Designing a nanobody against ribosomal protein uS8

The target is the bacterial small ribosomal subunit protein uS8: MNTDPIADFLTRVRNASSARKKVVEIPASNTKKAMTKILFEKGYISNYKFEEDDKQGVIKIALKYNPSTKTPAITKLQRISSPGLRKYSNSKELPRVLNGLGIAIVSTSKGVVTDKEARTQNIGGEVLCYVY

The starting nanobody, numbered sequentially along its chain, is: EVQLVESGGGLVQAGGSLRLSCAASGSTVSTNPVGWYRQAPGKQRVVVASILPNGRTLYSNSVKGRFTISRDNAKNTVYLQMNSLKPEDTAVYYCWLLDDNMRDYWGQGTQVTVSS

The two are predicted to dock like this:
Amino acid sequence: MNTDPIADFLTRVRNASSARKKVVEIPASNTKKAMTKILFEKGYISNYKFEEDDKQGVIKIALKYNPSTKTPAITKLQRISSPGLRKYSNSKELPRVLNGLGIAIVSTSKGVVTDKEARTQNIGGEVLCYVY
Amino acid sequence: EVQLVESGGGLVQAGGSLRLSCAASGSTVSTNPVGWYRQAPGKQRVVVASILPNGRTLYSNSVKGRFTISRDNAKNTVYLQMNSLKPEDTAVYYCWLLDDNMRDYWGQGTQVTVSS
């Protein structure tokens, strides 16, 4: 049993990016799908696809690399909240990751959003990870 | 140990230019976020510019269009080209690096003084 499916998601993306893979496949969940959409919208991955199977489905992620330097678009995926120690923040206390160069992904009552989106909506939540 | 050594500061007239350099050792500028902060007398240290390994940059609003951050991965060095300098740019400029453990490292700082 996977005790932290979000950490598993982040680890699979990180490992695939470090290995310079073109695509990574991850068992789906609603939270992972929402996180994938944010990574795409913020330019960290080049594309994604959700495929059905007889279980929870599969997320396919096309990883993104700088065409000149071959450097991955993702520098770091840092797990913040975990089952062993949950991390919550209100909208006013949400940190700016690298002064805005990165993002925090936050699970809120309105869904999974970025720190900027959470501040705009004046809502807080569980800080899932930092990305930069 | 991570060491950051700044150079290129000095006295310059308003409207002039300077180029700051930061040589890193004990860590790499190609794999870590790096940048420049500054601290004016009596004020807090604030970000000026930063750059990620993937090439994405951030500039404070006060320096956009005038300052350019860049790096040379082969020399393990980060640069700040400062154009159209103003007296309000007068500060100690610090090189900054964030390692894989999210630990900040700072250089000793280099003084930039812009006279009218």
């Amino acid at each position: 049993m996977n005790t932290d499916p979000i950490a598993d998601f982040l680890t699979r993306v990180r490992n695939a990016s470090s290995a310079r893979k073109k695509v990574v496949e991850i068992p789906a969940s609603n939270t992972k799908k929402a996180m994938t959409k944010i990574l795409f919208e913020k330019g960290y991955i080049s594309n994604y696809k959700f495929e059905e199977d007889d279980k929870q489905g599969v997320i396919k992620i096309a990883l993104k690399y700088n065409p000149s330097t071959k450097t991955p678009a993702i520098t770091k995926l840092q797990r913040i909240s975990s089952p062993g120690l949950r991390k919550y923040s209100n909208s006013k206390e949400l940190p700016r990751v690298l002064n805005g160069l990165g993002i925090a992904i936050v699970s809120t009552s309105k869904g999974v959003v970025t720190d900027k989106e959470a501040r705009t909506q004046n809502i807080g939540g569980e800080v899932l990870c930092y990305v930069y | 140990e991570v060491q950051l050594v700044e150079s290129g500061g000095g006295l310059v007239q308003a409207g002039g230019s300077l180029r700051l350099s930061c040589a890193a050792s004990g860590s790499t500028v190609s794999t870590n976020p790096v940048g420049w902060y500054r601290q004016a007398p009596g004020k807090q240290r604030v970000v000026v510019a930063s750059i990620l390994p993937n090439g994405r940059t951030l500039y404070s609003n006060s320096v956009k269009g005038r300052f350019t951050i860049s790096r040379d991965n082969a020399k393990n060095t980060v640069y700040l080209q400062m154009n159209s300098l103003k007296p309000e740019d007068t500060a100690v400029y610090y090189c900054w690096l964030l390692d894989d453990n999210m630990r900040d490292y700072w250089g000793q700082g280099t003084q930039v003084t812009v006279s009218s």

All structures and binding outcomes described here are computed predictions, not experimental measurements.

The first design substitutes N to D at position 54, in the binder's CDR2 loop, and ranks far worse than the start. N54 rests against target A73 and hydrogen bonds to its backbone, whereas the variant cannot be placed reliably on the target. Aspartate is similar in size, so its negative charge or its inability to donate a hydrogen bond is the likely problem.

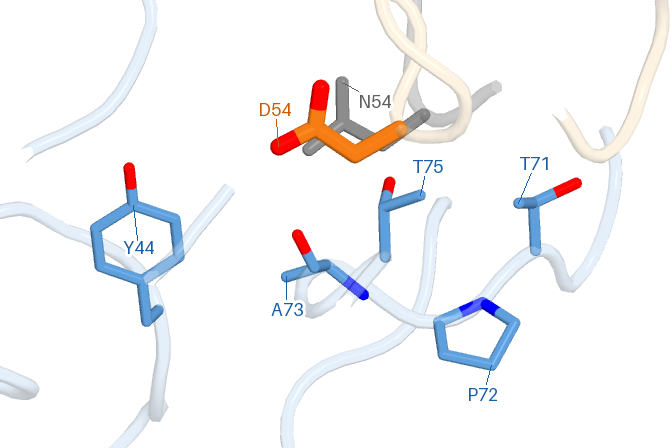
N to D at position 54, overlaid on the earlier pose, with the old side chain gray, the new one orange and target Y44, T71, P72, A73 and T75 blue. In every panel, a dashed line is a polar contact in that particular model; the text counts only contacts that most of the models share.

Next come four CDR2 substitutions: L to F at position 52, P to I at 53, N to Y at 54 and T to S at 57. Together they rank far worse than the start. Originally, L52 lies against target L101 and Y132, P53 against T75 and N54 against A73, while T57 only grazes target L101. The variant has no dependable binding mode, and the blame cannot be assigned to one substitution.

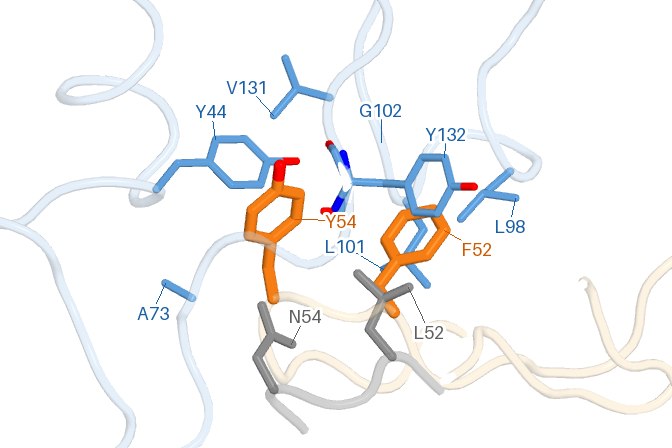
N to Y at position 54 and L to F at 52, overlaid on the earlier pose near target A73, L101 and Y132.

Changing R to T at position 56, also in CDR2, gives a design that ranks far worse. The arginine hydrogen bonds to target Y44 and the backbone of L101, and also leans on L101. With threonine the pose becomes uncertain, perhaps because such a short side chain cannot span the gap.

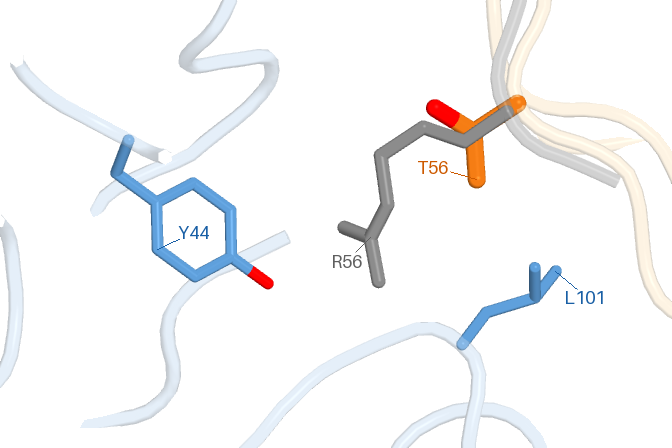
R to T at position 56, with target Y44 and L101.

With Y in place of N at position 54 as its only substitution, the next design ranks better and becomes the current lead. Where asparagine engages only target A73, tyrosine spreads across Y65, N66, P72 and A73 and makes a backbone hydrogen bond with N66. Elsewhere, binder L98 gains contact with the target's own L98, R56 loses both its original hydrogen bonds, and L58 leaves target G100. The ring's broad contact with the target loop seems to outweigh those losses.

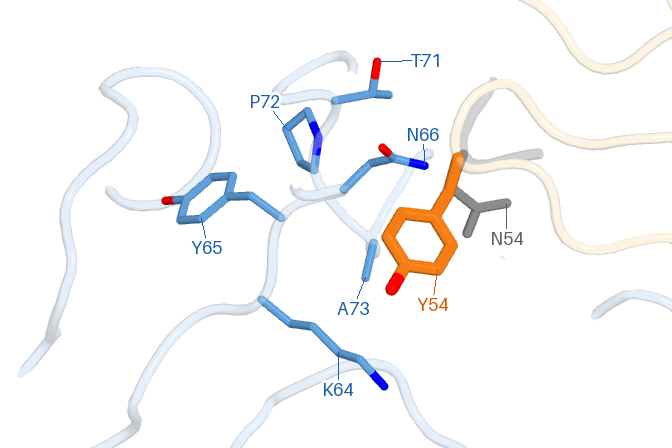
N to Y at position 54, with target Y65, N66, P72 and A73.

On that background, D to E at position 100 in CDR3 ranks better, making this design the current lead. Both residues form a backbone hydrogen bond with target K76. Glutamate keeps the charge and adds one carbon of reach, but the contacts do not explain the gain.

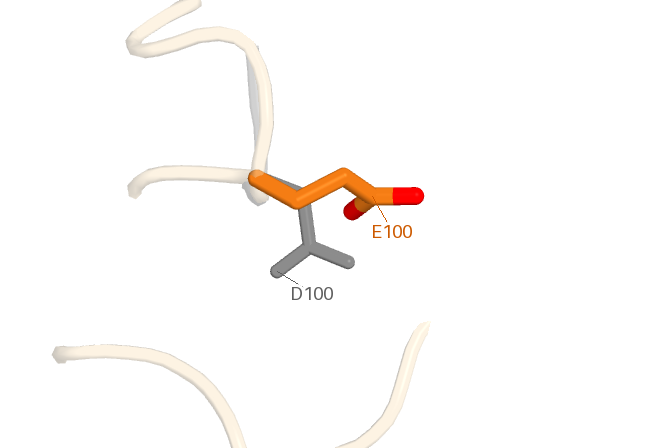
D to E at position 100, with no target residue near enough to be drawn.

The following design combines S to K at position 50, L to F at 58, E back to D at 100 and D to A at 104. It ranks better, and all four substitutions pass into the current lead. In CDR2, S50 only brushes target L101, while the longer K50 hydrogen bonds to target N99, which loses its bond to binder Y37. F58 covers target N99 and L101 as leucine does, but with a flat ring. In CDR3, position 100 keeps its bond to target K76, and position 104 has no lasting contact either way. The CDR2 changes are plausible contributors, though none of the four is isolated here.

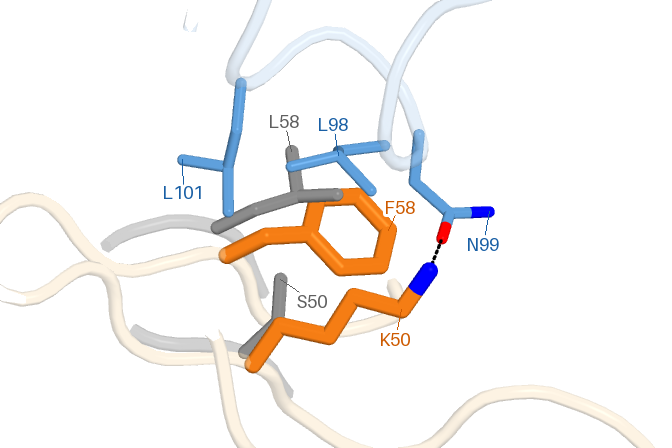
L to F at position 58 and S to K at 50, with target L98, N99 and L101.

Another design alters all three CDRs: P to M at position 33, P to W at 53, Y to F at 54 and L to M at 98. It ranks far worse than the current lead. There, P33 in CDR1 meets target L98 and Y132, P53 meets T75, Y54 covers the loop around P72, and binder L98 in CDR3 touches target Y132. No reliable pose survives. Replacing two rigid prolines with bulkier residues may reshape the loops, but the individual effects are unknown.

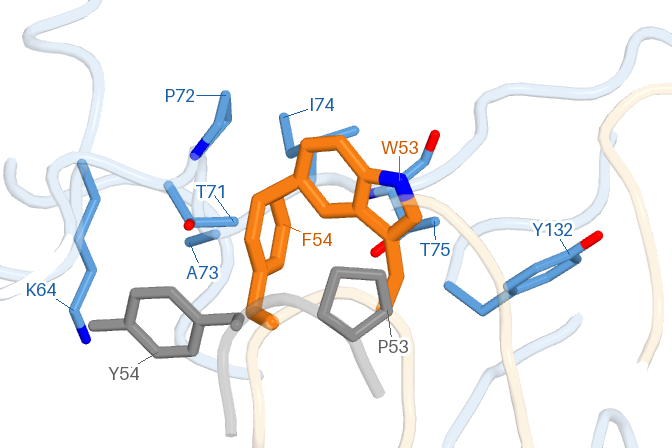
Y to F at position 54 and P to W at 53, overlaid on the earlier pose near target P72, A73 and T75.

The combination of P to S at position 53, W to I at 96, L to D at 98 and M to N at 102 also ranks far worse. In the current lead, P53 contacts target T75, and the three CDR3 residues provide nonpolar surface: W96 on target L98, binder L98 on target Y132, and M102 on target K76, Q78 and Y130. The variant's placement is uncertain, possibly because smaller or more polar side chains remove too much of that surface.

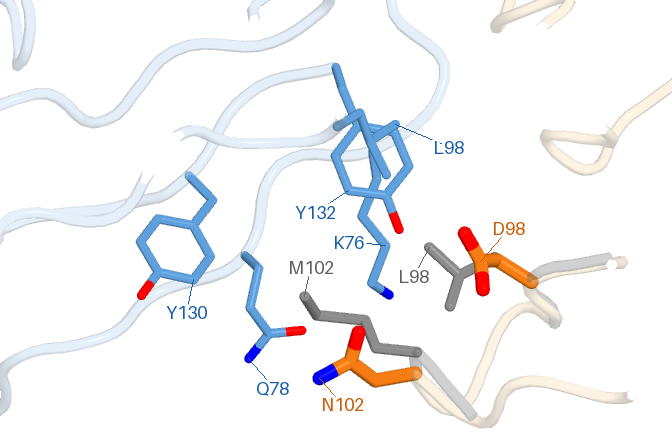
M to N at position 102 and L to D at 98, overlaid on the earlier pose near target K76, Q78, L98, Y130 and Y132.

Substituting R to Y at position 56 leaves the design ranking far worse. In the current lead, R56 hydrogen bonds to the backbone of target A73. Tyrosine bonds to the backbone of target G43 instead, and the binder shifts, separating its V47 from target N99 and its M102 from target Q78. Arginine's long, flexible, positively charged side chain may help hold the binder in register.

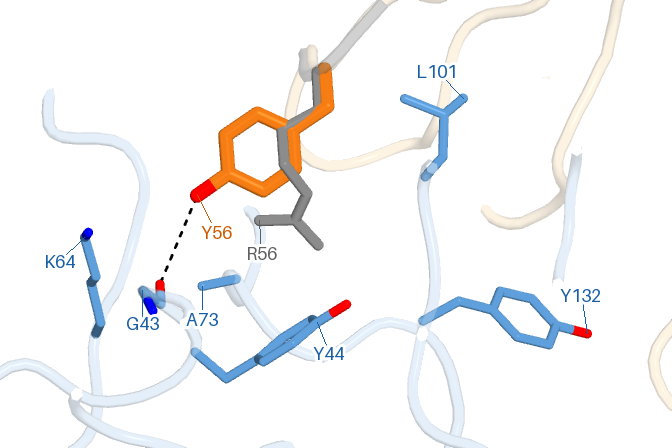
R to Y at position 56, with target G43, Y44, A73 and L101.

Tried alone, P to I at position 53 ranks far worse. Proline sits against target T75, while the isoleucine design finds no convincing pose. Both side chains are nonpolar, which suggests that proline's compact shape or its restraint on the CDR2 backbone is what matters.

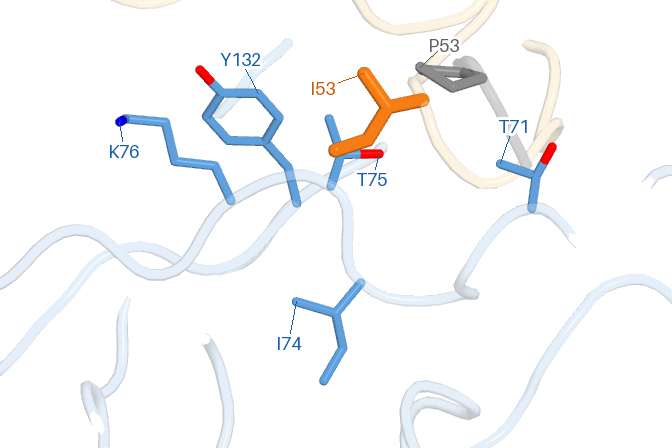
P to I at position 53, overlaid on the earlier pose near target I74, T75 and K76.

A design with W to V at position 96 ranks far worse than the current lead. Tryptophan reaches target L98, but valine makes no consistent contact with the target. The smaller residue probably leaves a gap where the large ring helps bury that leucine.

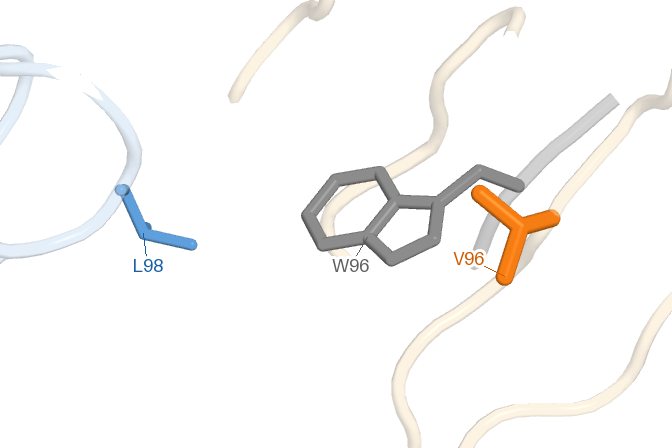
W to V at position 96, with target L98.

Going from Y to S at position 54 ranks worse. Serine only skims target N66, T71, P72, A73 and T75, giving up tyrosine's close fit and the backbone hydrogen bond with N66. A hydroxyl group without the ring appears to be too little to engage this loop.

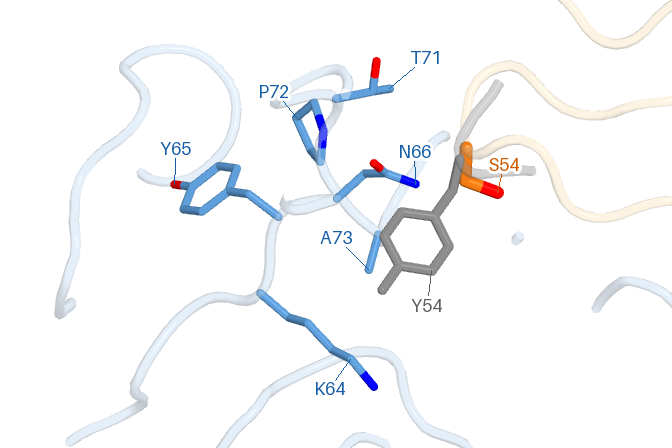
Y to S at position 54, with target Y65, N66, P72 and A73.

For P to D at position 53, the ranking is far worse. Proline's contact with target T75 gives way to a complex that cannot be modelled with confidence. Like isoleucine, aspartate lacks the ring that restrains the backbone, and its charge may add a further cost.

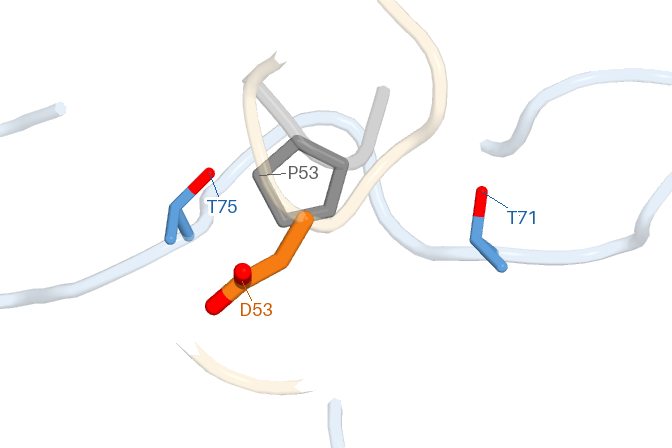
P to D at position 53, overlaid on the earlier pose near target T71 and T75.

The substitution F to Y at position 58 ranks about the same, so the current lead keeps phenylalanine. Either ring lies over target N99 and L101, and the added hydroxyl seems to make little difference.

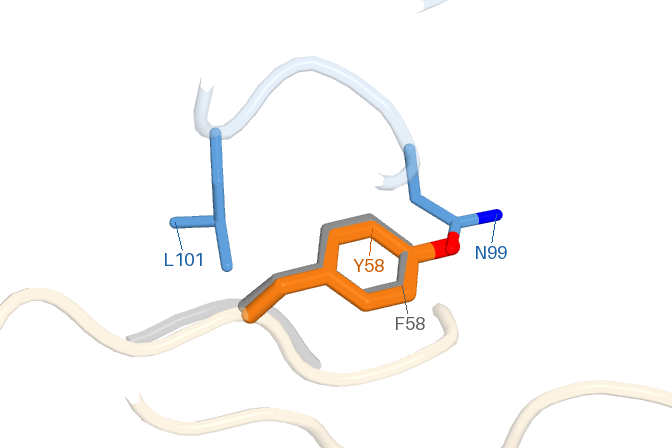
F to Y at position 58, with target N99 and L101.

A design carrying V to I at position 29, P to I at 53, Y to D at 54 and F to L at 58 ranks far worse. V29 in CDR1 has no stable target contact, but the other three positions meet target T75, the loop around P72, and N99 and L101, respectively. The variant has no trustworthy pose. That fits the earlier single substitutions to I53 and D54, although this design cannot separate their effects.

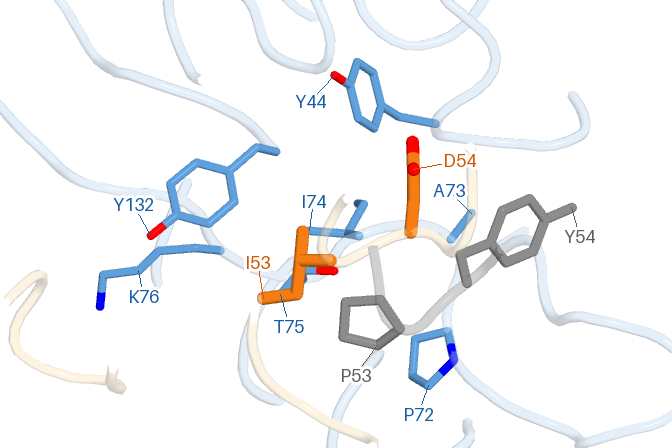
Y to D at position 54 and P to I at 53, overlaid on the earlier pose near target P72, A73 and T75.

The best design overall ranks far better than the start and has a confidently predicted interface. It carries S to K at position 50, N to Y at 54, L to F at 58 and D to A at 104, with position 100 back at its original aspartate.

Its sequence is: EVQLVESGGGLVQAGGSLRLSCAASGSTVSTNPVGWYRQAPGKQRVVVAKILPYGRTFYSNSVKGRFTISRDNAKNTVYLQMNSLKPEDTAVYYCWLLDDNMRAYWGQGTQVTVSS

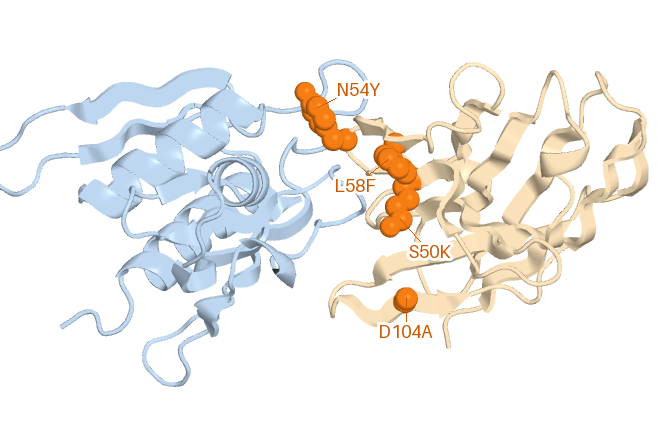
The final complex, with the target pale blue, the binder pale orange and the side chains that differ from the start as orange spheres.

Against uS8, the predictions favor a binder that engages through both CDR2 and CDR3. In CDR2, that means proline at 53 against target T75, a broad tyrosine at 54 over target Y65, N66, P72 and A73, and arginine at 56 reaching the target backbone. Either phenylalanine or tyrosine suits position 58, over target N99 and L101. K50 offers target N99 a hydrogen bond, though its benefit is seen only in combination.

In CDR3, the predictions favor a large tryptophan at 96 against target L98. The binder's nonpolar P33, L52 and L98 gather around target Y132, and its M102 lies across target K76, Q78 and Y130. These look worth keeping, although none is varied alone. Position 100 holds its backbone hydrogen bond with either acidic residue. For predicted binding, the changes to avoid are replacing P53, putting a small or acidic residue at 54, exchanging R56 for threonine or tyrosine, and shrinking W96.